A glutamate on a target helix stood at the centre of this site, met by polar and aromatic binder side chains alike, with a hydrophobic patch beside it. The target was a Type VI secretion protein from Erwiniaceae, and the binder an 86-residue minibinder. All structures and binding outcomes were computational, predicted in silico rather than measured.

Target sequence: MKKFLMLFALTLSPAALAITPPVPDSFKQPQIFSNWLLNRCAGKASTDKAFTNDAFKSASAWLEVSHLPVEAFSDGDKLINAYLKMNLTGSVTGNFNMMKCTLLSQSQDAEALYNKYKK

Starting binder: QQQLSAAAKKLQAMLEKLPADEEAKKQMIRLLRKLQEAKKRGGKGAEEEIAKLKEKLEKFLRYLMLQAGAPDDEEIQEAFEEAISQ

Modelled complex:
């Protein structure tokens, strides 16, 4: 008795991109502080009111889940101001304020500030 | 949207006068509304939510008062304690 081998054509659909965004409360505390610095800095650097409001709302969401004392964020504002005042010299002219904010959020200065106030 | 209690409205008016982060003020008002809603629900799960909301509200108040250069303002602190007790 011959078995009929039916060849099923497997139509391989391209895998849909799955988006599973993390929630702020799922981040570790050092990263929460880095994210606060980034959003706060970006909002302070912008002259666009709608962008500033969005950045400050985002920073408040990170502040809400941070375990640091509020003095850390007061000192954080001073550190942000220092980074926004510095001049980034290079081959491209411009303020580079988003680069300054990115550098700040990944900096040893940010890490030291976090460690100063963590318990 | 639930209407704020009289104590919460008094606190809101005092916060509006502070030279501080306007978006943080708005977040504090949203947290006050959540607190009022949690108190209306009641129950053991609500007790944990209420305690966490009060802790967050205290953090935001201290943050705003520090920004404004008024970390020891007794009138704002009294208004805050009345707002979270209702």
């Amino acid at each position: 008795m011959k078995k009929f081998l039916m060849l099923f054509a497997l139509t391989l659909s391209p895998a849909a991109l799955a988006i599973t965004p993390p929630v702020p409360d799922s981040f570790k505390q050092p990263q929460i502080f880095s994210n606060w610095l980034l959003n706060r800095c970006a909002g302070k650097a912008s002259t666009d009111k709608a962008f500033t409001n969005d950045a400050f709302k985002s920073a408040s969401a990170w502040l809400e889940v941070s375990h640091l004392p509020v003095e850390a964020f007061s000192d954080g504002d001073k550190l942000i101001n220092a980074y926004l005042k510095m001049n980034l010299t290079g081959s491209v002219t411009g303020n580079f304020n988003m680069m300054k904010c990115t550098l700040l959020s990944q900096s040893q200065d940010a890490e030291a500030l976090y460690n100063k106030y963590k318990k | 949207q639930q209407q704020l209690s009289a104590a919460a409205k008094k606190l809101q008016a005092m916060l509006e006068k502070l030279p501080a982060d306007e978006e943080a003020k708005k977040q504090m008002i949203r947290l006050l509304r959540k607190l009022q809603e949690a108190k209306k629900r009641g129950g053991k799960g609500a007790e944990e939510e209420i305690a966490k909301l009060k802790e967050k509200l205290e953090k935001f108040l201290r943050y705003l008062m520090l920004q404004a250069g008024a970390p020891d303002d007794e009138e704002i602190q009294e208004a805050f304690e009345e707002a979270i007790s209702q």

That central glutamate, target Glu64, took a hydrogen bond from binder Gln27 and a salt bridge from binder Lys56. Along the binder's third helix, Lys59 hydrogen-bonded to the target backbone, while Phe60, Arg62, Tyr63 and Leu66 covered the surface around target Leu63 and Val70. Binder Asp21 and Glu23 completed the interface.

## Candidate 1: D21L

D21L was strongly disfavored by the calculation. Asp21, in a binder loop, had formed a salt bridge with target Arg40, and with leucine there the binder could not be placed reliably. The charge pair probably helped anchor the complex.

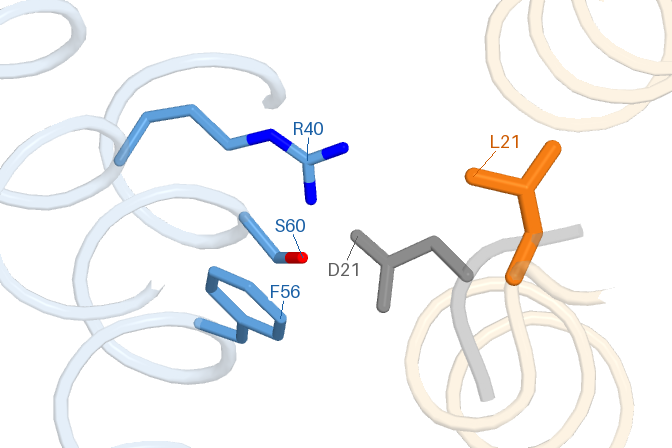
D21L near target Arg40, Phe56 and Ser60, with the old side chain gray, the new one orange and target residues blue. Here and below, any dashes link polar atoms that lie close in one sampled model; the discussion ignores those that don't recur across predictions.

## Candidate 2: K59E+Y63F

With K59E+Y63F, computed binding went down sharply. Binder Lys59 had hydrogen-bonded to the backbone of target Leu63, Glu64 and Ser66, and binder Tyr63 had rested against target Leu63, Val70 and Phe73. No dependable arrangement emerged afterward. Glutamate cannot donate to backbone carbonyls, a plausible cause, although the missing tyrosine hydroxyl may also have mattered.

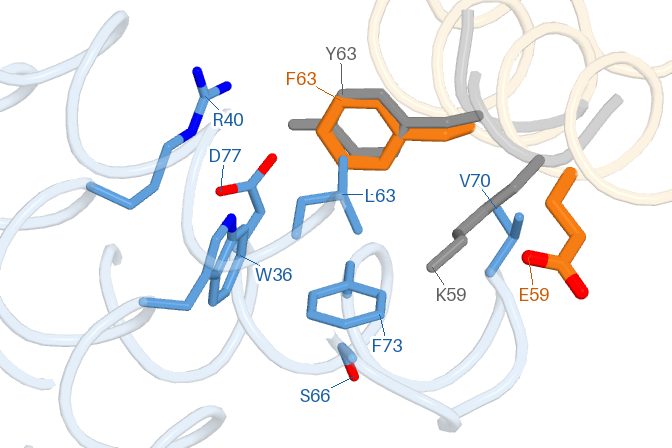
K59E+Y63F with target residues including Leu63, Ser66, Val70 and Phe73.

## Candidate 3: A8G+E23Q

A8G+E23Q was predicted to bind far more tightly and became the incumbent. Position 8, in the binder's first helix, made no lasting target contact either way. In the second helix, Gln23 lay against target Asn53, Phe56 and Lys57, as glutamate had. Binder Lys59 gained packing against target Glu64. A neutral amide may have been easier to bury than a carboxylate, but neither substitution was tested alone.

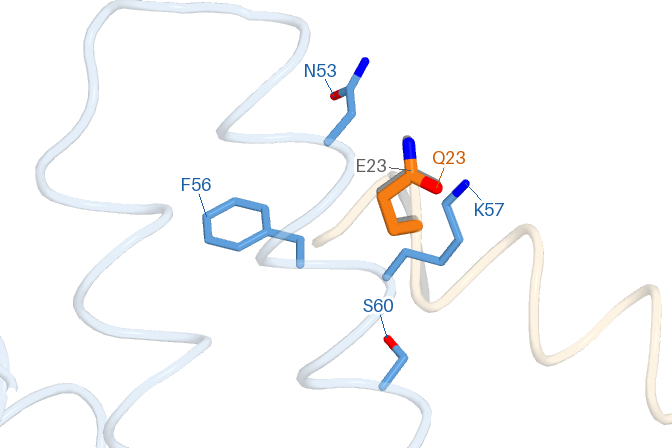
E23Q beside target Asn53, Phe56, Lys57 and Ser60.

## Candidate 4: Q23E+K59Q

Q23E+K59Q was a much poorer predicted binder than the new incumbent. The restored glutamate kept the same neighbours, whereas binder Gln59 traded the lysine's contacts for a hydrogen bond to the backbone of target Leu68. Binder Lys56 took over the vacated backbone sites but lost its salt bridge to target Glu64, and binder Leu66 left target Ser74. That exchange suggested a backbone site suited to a lysine ammonium group.

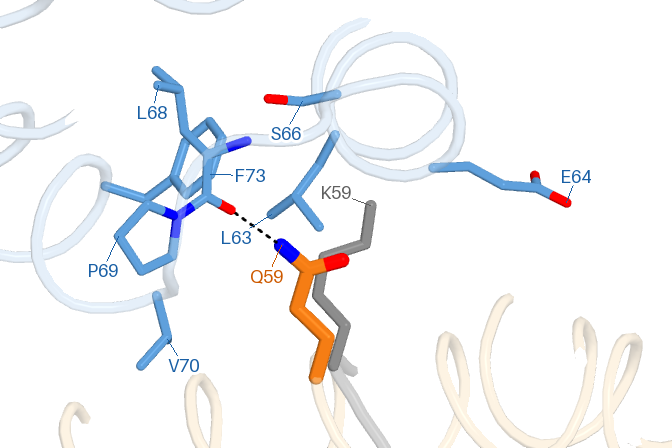
K59Q with target residues including Leu63, Glu64, Ser66 and Leu68.

## Candidate 5: L31Y+F60Q

L31Y+F60Q was predicted to weaken binding greatly. Leu31, in the binder's second helix, had only grazed target Glu64, while binder Phe60 had covered target Ser60, Leu63 and Glu64. The new complex was too uncertain to read. Losing the ring's flat surface, crowding by tyrosine, or both could have been responsible.

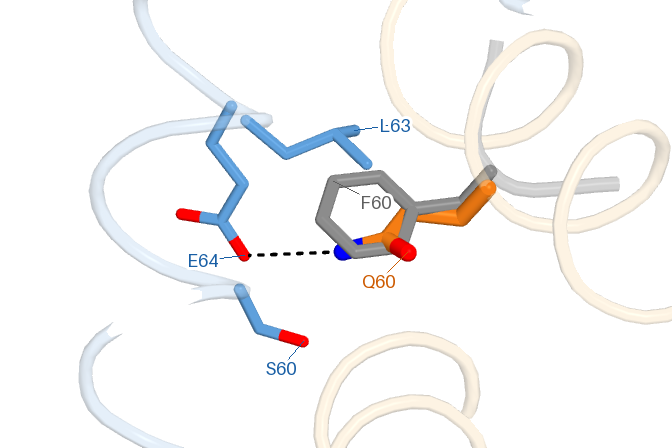
F60Q beside target Ser60, Leu63 and Glu64.

## Candidate 6: Q67F

Q67F left computed binding essentially unchanged and was not kept. Gln67, in the binder's third helix, had skimmed target Arg40 and Asp77, and the phenylalanine settled against target Phe73, Ser74 and Asp77. Any gain from that packing may have been offset by the cost of covering a carboxylate.

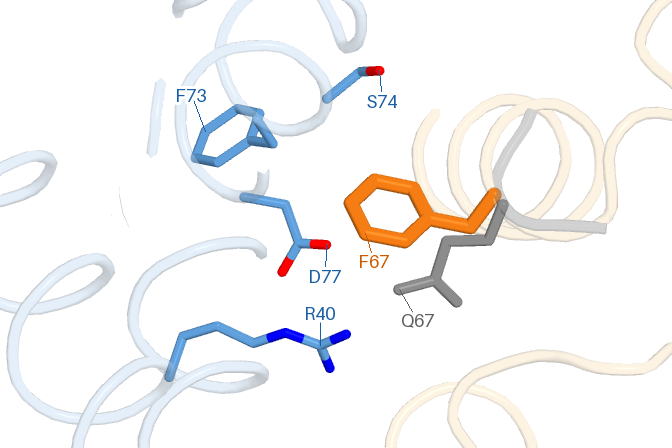
Q67F among target Arg40, Phe73, Ser74 and Asp77.

## Candidate 7: E55A+P71E

E55A+P71E was favored by the calculation, and both substitutions joined the incumbent. Neither binder position, 55 in the third helix or 71 in a loop, touched the target consistently before or after. The contacts did not explain the gain.

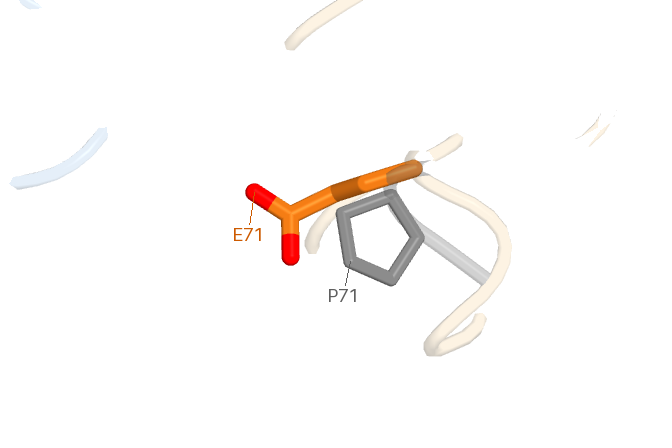
P71E in the binder, with no target residue close enough to be drawn.

## Candidate 8: L31R

Computed binding fell steeply with L31R. The arginine turned a marginal contact with target Glu64 into a salt bridge, but binder Gln27 lost its hydrogen bond to that glutamate. Binder Lys59 also lost its backbone bond and packing there, now leaning on target Leu63. The new charge pair apparently displaced interactions worth more than itself.

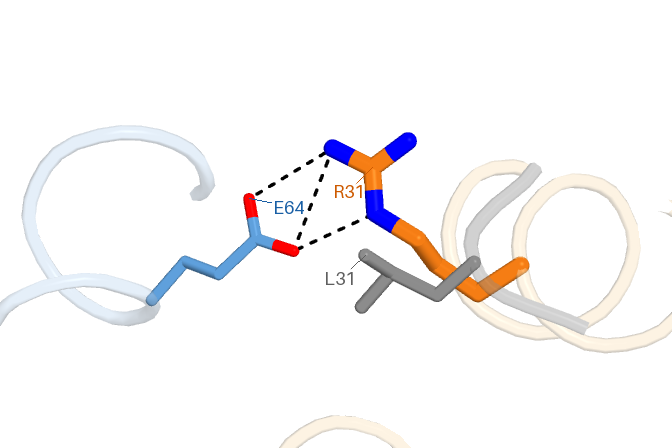
L31R beside target Glu64.

## Candidate 9: F60Y+L66V

F60Y+L66V was predicted to bind much more weakly. Binder Tyr60 kept the ring's packing and added hydrogen bonds to target Glu64 and the backbone of target Ser60. Binder Leu66 had spanned target Val70, Glu71 and Ser74, of which the shorter valine reached only Val70. Binder Lys56 and Lys59 stopped packing against target Glu64, and Lys59 lost its backbone bond there. New contacts from binder Gln23 to target Asn53 and from Lys59 to target Leu63 evidently did not compensate.

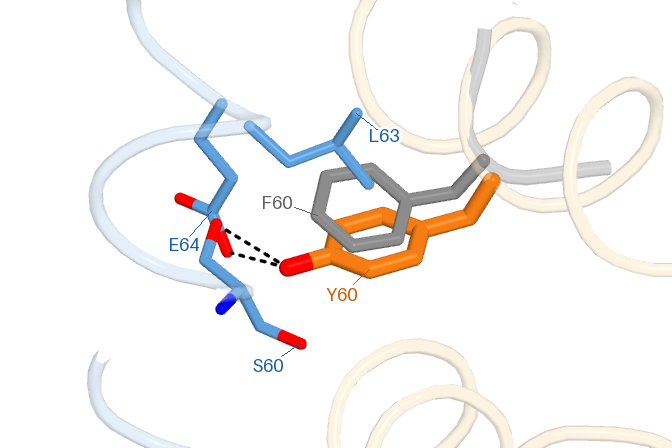
F60Y beside target Ser60, Leu63 and Glu64.

## Candidate 10: D21A+L66E

The calculation heavily disfavored D21A+L66E. Alanine removed the carboxylate that had paired with target Arg40, while glutamate put a negative charge where leucine had met target Val70, Glu71 and Ser74. No trustworthy binding mode remained. The earlier D21L result implicated the lost salt bridge, and repulsion from target Glu71 may have added to it.

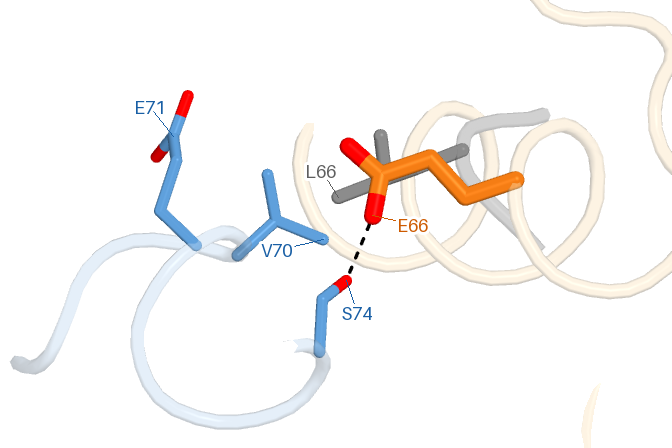
L66E near target Val70, Glu71 and Ser74.

## Candidate 11: K59R+L66F

K59R+L66F made a far poorer predicted binder. Binder Arg59 still bonded to the backbone of target Glu64 and Ser66, but lost the bond to target Leu63 and the packing against Glu64. Binder Phe66 retained the leucine's partners, and binder Tyr63 gained contact with target Trp36. Positive charge alone may not have sufficed at position 59, though the bulkier ring at 66 could also have contributed.

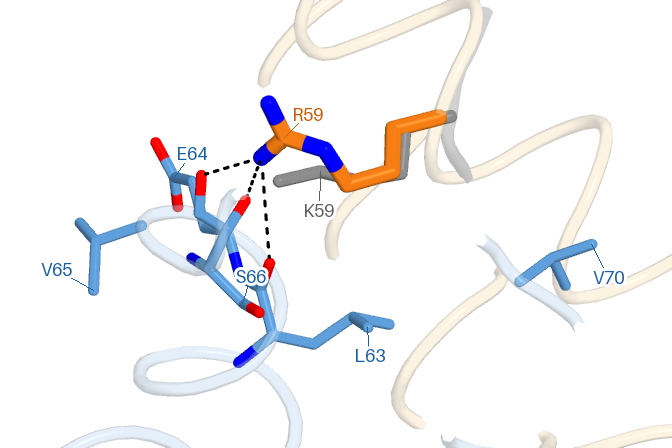
K59R with target Leu63, Glu64, Val65, Ser66 and Val70.

## Candidate 12: L31R+K59S

L31R+K59S sent computed binding far down. The binder no longer had a well-defined position on the target. Serine was probably too short to replace the lysine's bonds to the backbone of target Leu63, Glu64 and Ser66, but L31R had been costly alone, so serine's share was unclear.

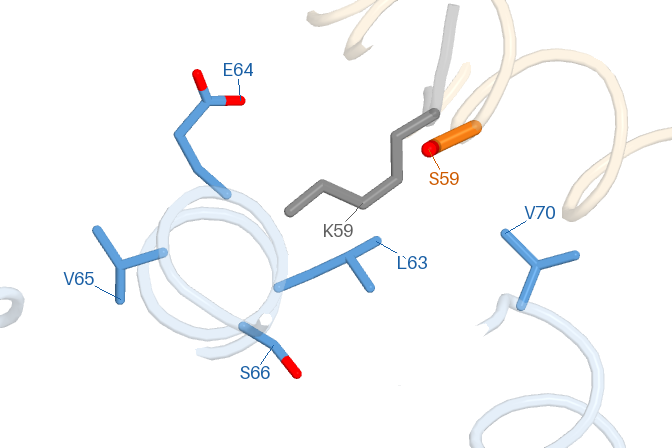
K59S with target Leu63, Glu64, Val65, Ser66 and Val70.

## Candidate 13: L31M+F60Y

Much weaker binding was predicted for L31M+F60Y. Binder Met31 had no persistent target contact, and Tyr60 again hydrogen-bonded to target Glu64 and the Ser60 backbone. The surrounding shifts of candidate 9 recurred, including the contacts that binder Lys56 and Lys59 lost with Glu64. This repetition pointed to the tyrosine hydroxyl disturbing the lysines, although F60Y was never tried alone.

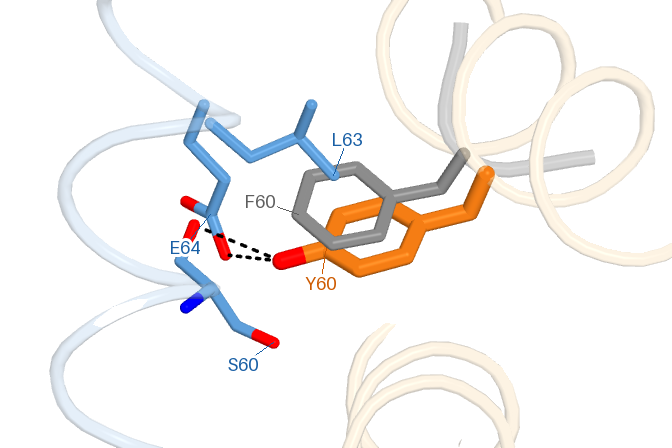
F60Y with target Ser60, Leu63 and Glu64.

## Candidate 14: R62K

R62K made no appreciable difference to predicted binding, and the incumbent stayed. Either side chain lay against target Val70, presumably through its aliphatic stem. The starting design's salt bridge from binder Arg62 to target Glu71 was already absent in the incumbent.

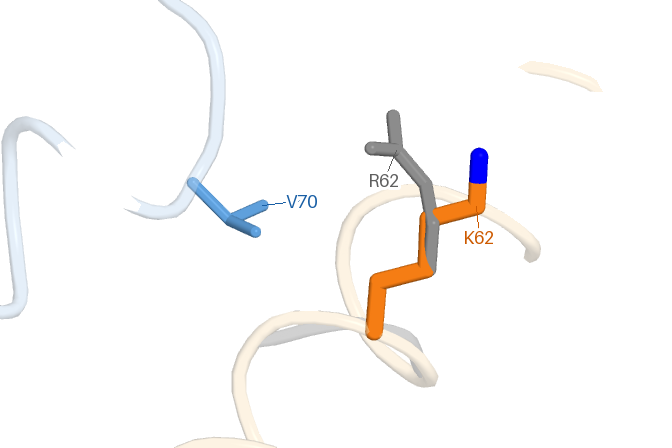
R62K beside target Val70.

## Candidate 15: A6E+R62K

The calculation rated A6E+R62K about level with the incumbent, so neither substitution was kept. Binder Lys62 again preserved the contact with target Val70. Position 6, in the binder's first helix, did not engage the target steadily as alanine or glutamate.

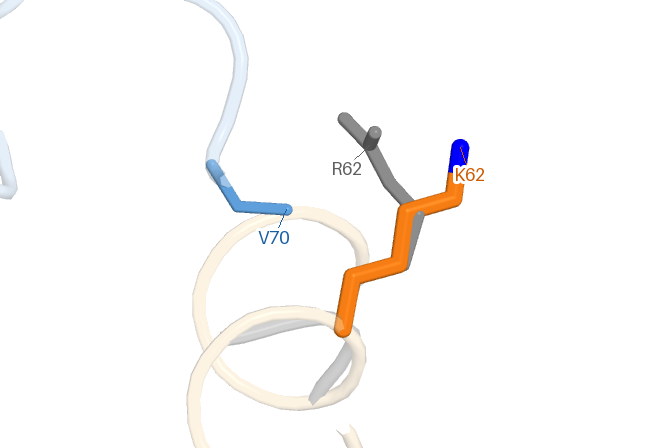
R62K next to target Val70.

## Candidate 16: Q27H

Computed binding went up with Q27H, which entered the incumbent. Like the glutamine, this histidine in the binder's second helix rested on target Ser60 and hydrogen-bonded to target Glu64. The unchanged contacts offered no explanation, though a more rigid side chain might have made the same bond at a lower entropic cost.

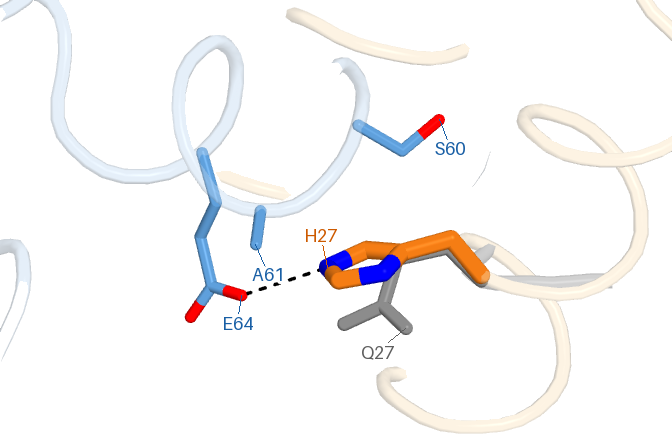
Q27H beside target Ser60, Ala61 and Glu64.

## Candidate 17: P19D

P19D was predicted to bind about as tightly as the incumbent and was not adopted. Neither residue at this binder loop position held a target contact. Binder Arg62 regained its salt bridge with target Glu71, without evident benefit.

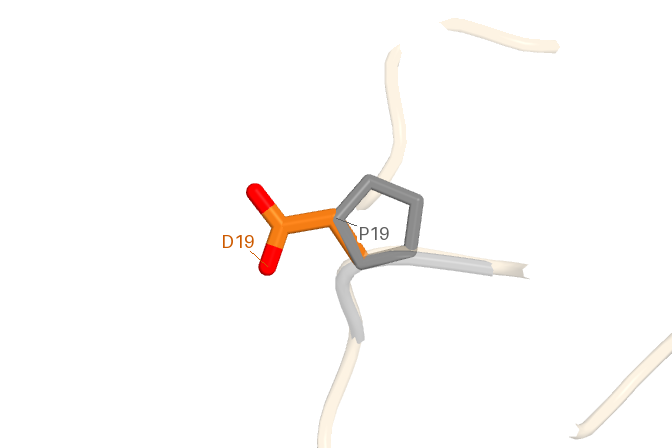
P19D in the binder, with no target residue near enough to be drawn.

## What the predictions favored

The best design carried A8G+E23Q+Q27H+E55A+P71E. It was a far better predicted binder than the start, with a confidently modelled interface.

Final binder: QQQLSAAGKKLQAMLEKLPADEQAKKHMIRLLRKLQEAKKRGGKGAEEEIAKLKAKLEKFLRYLMLQAGAEDDEEIQEAFEEAISQ

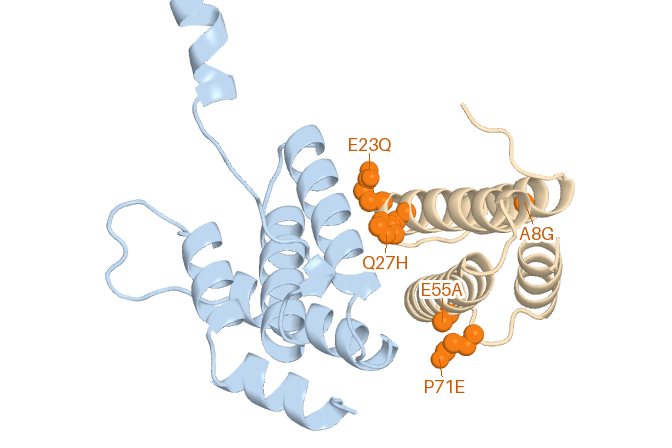
The whole final complex, with the target pale blue, the binder pale orange and side chains that differ from the start as orange spheres.

The predictions favored an undisturbed network around target Glu64. From the binder, that meant a hydrogen-bonding residue at 27, preferably histidine, a salt-bridging lysine at 56, a lysine at 59 to reach the target backbone, and phenylalanine at 60. Every candidate altering 59 or 60 was strongly disfavored, though each carried a second substitution.

Around that core, the favored binder offered aspartate at 21 to target Arg40, neutral glutamine at 23 beside target Phe56, and aromatic Tyr63 and aliphatic Leu66 to the patch around target Val70. Arginine and lysine served about equally at binder position 62, and an aromatic ring at 67 added little.

The calculations argued against removing the binder's charge at 21 and, less directly, against replacing its leucine at 66. They also discouraged crowding target Glu64 with further polar partners, such as binder Arg31 or Tyr60, whose new bonds came with the loss of existing ones.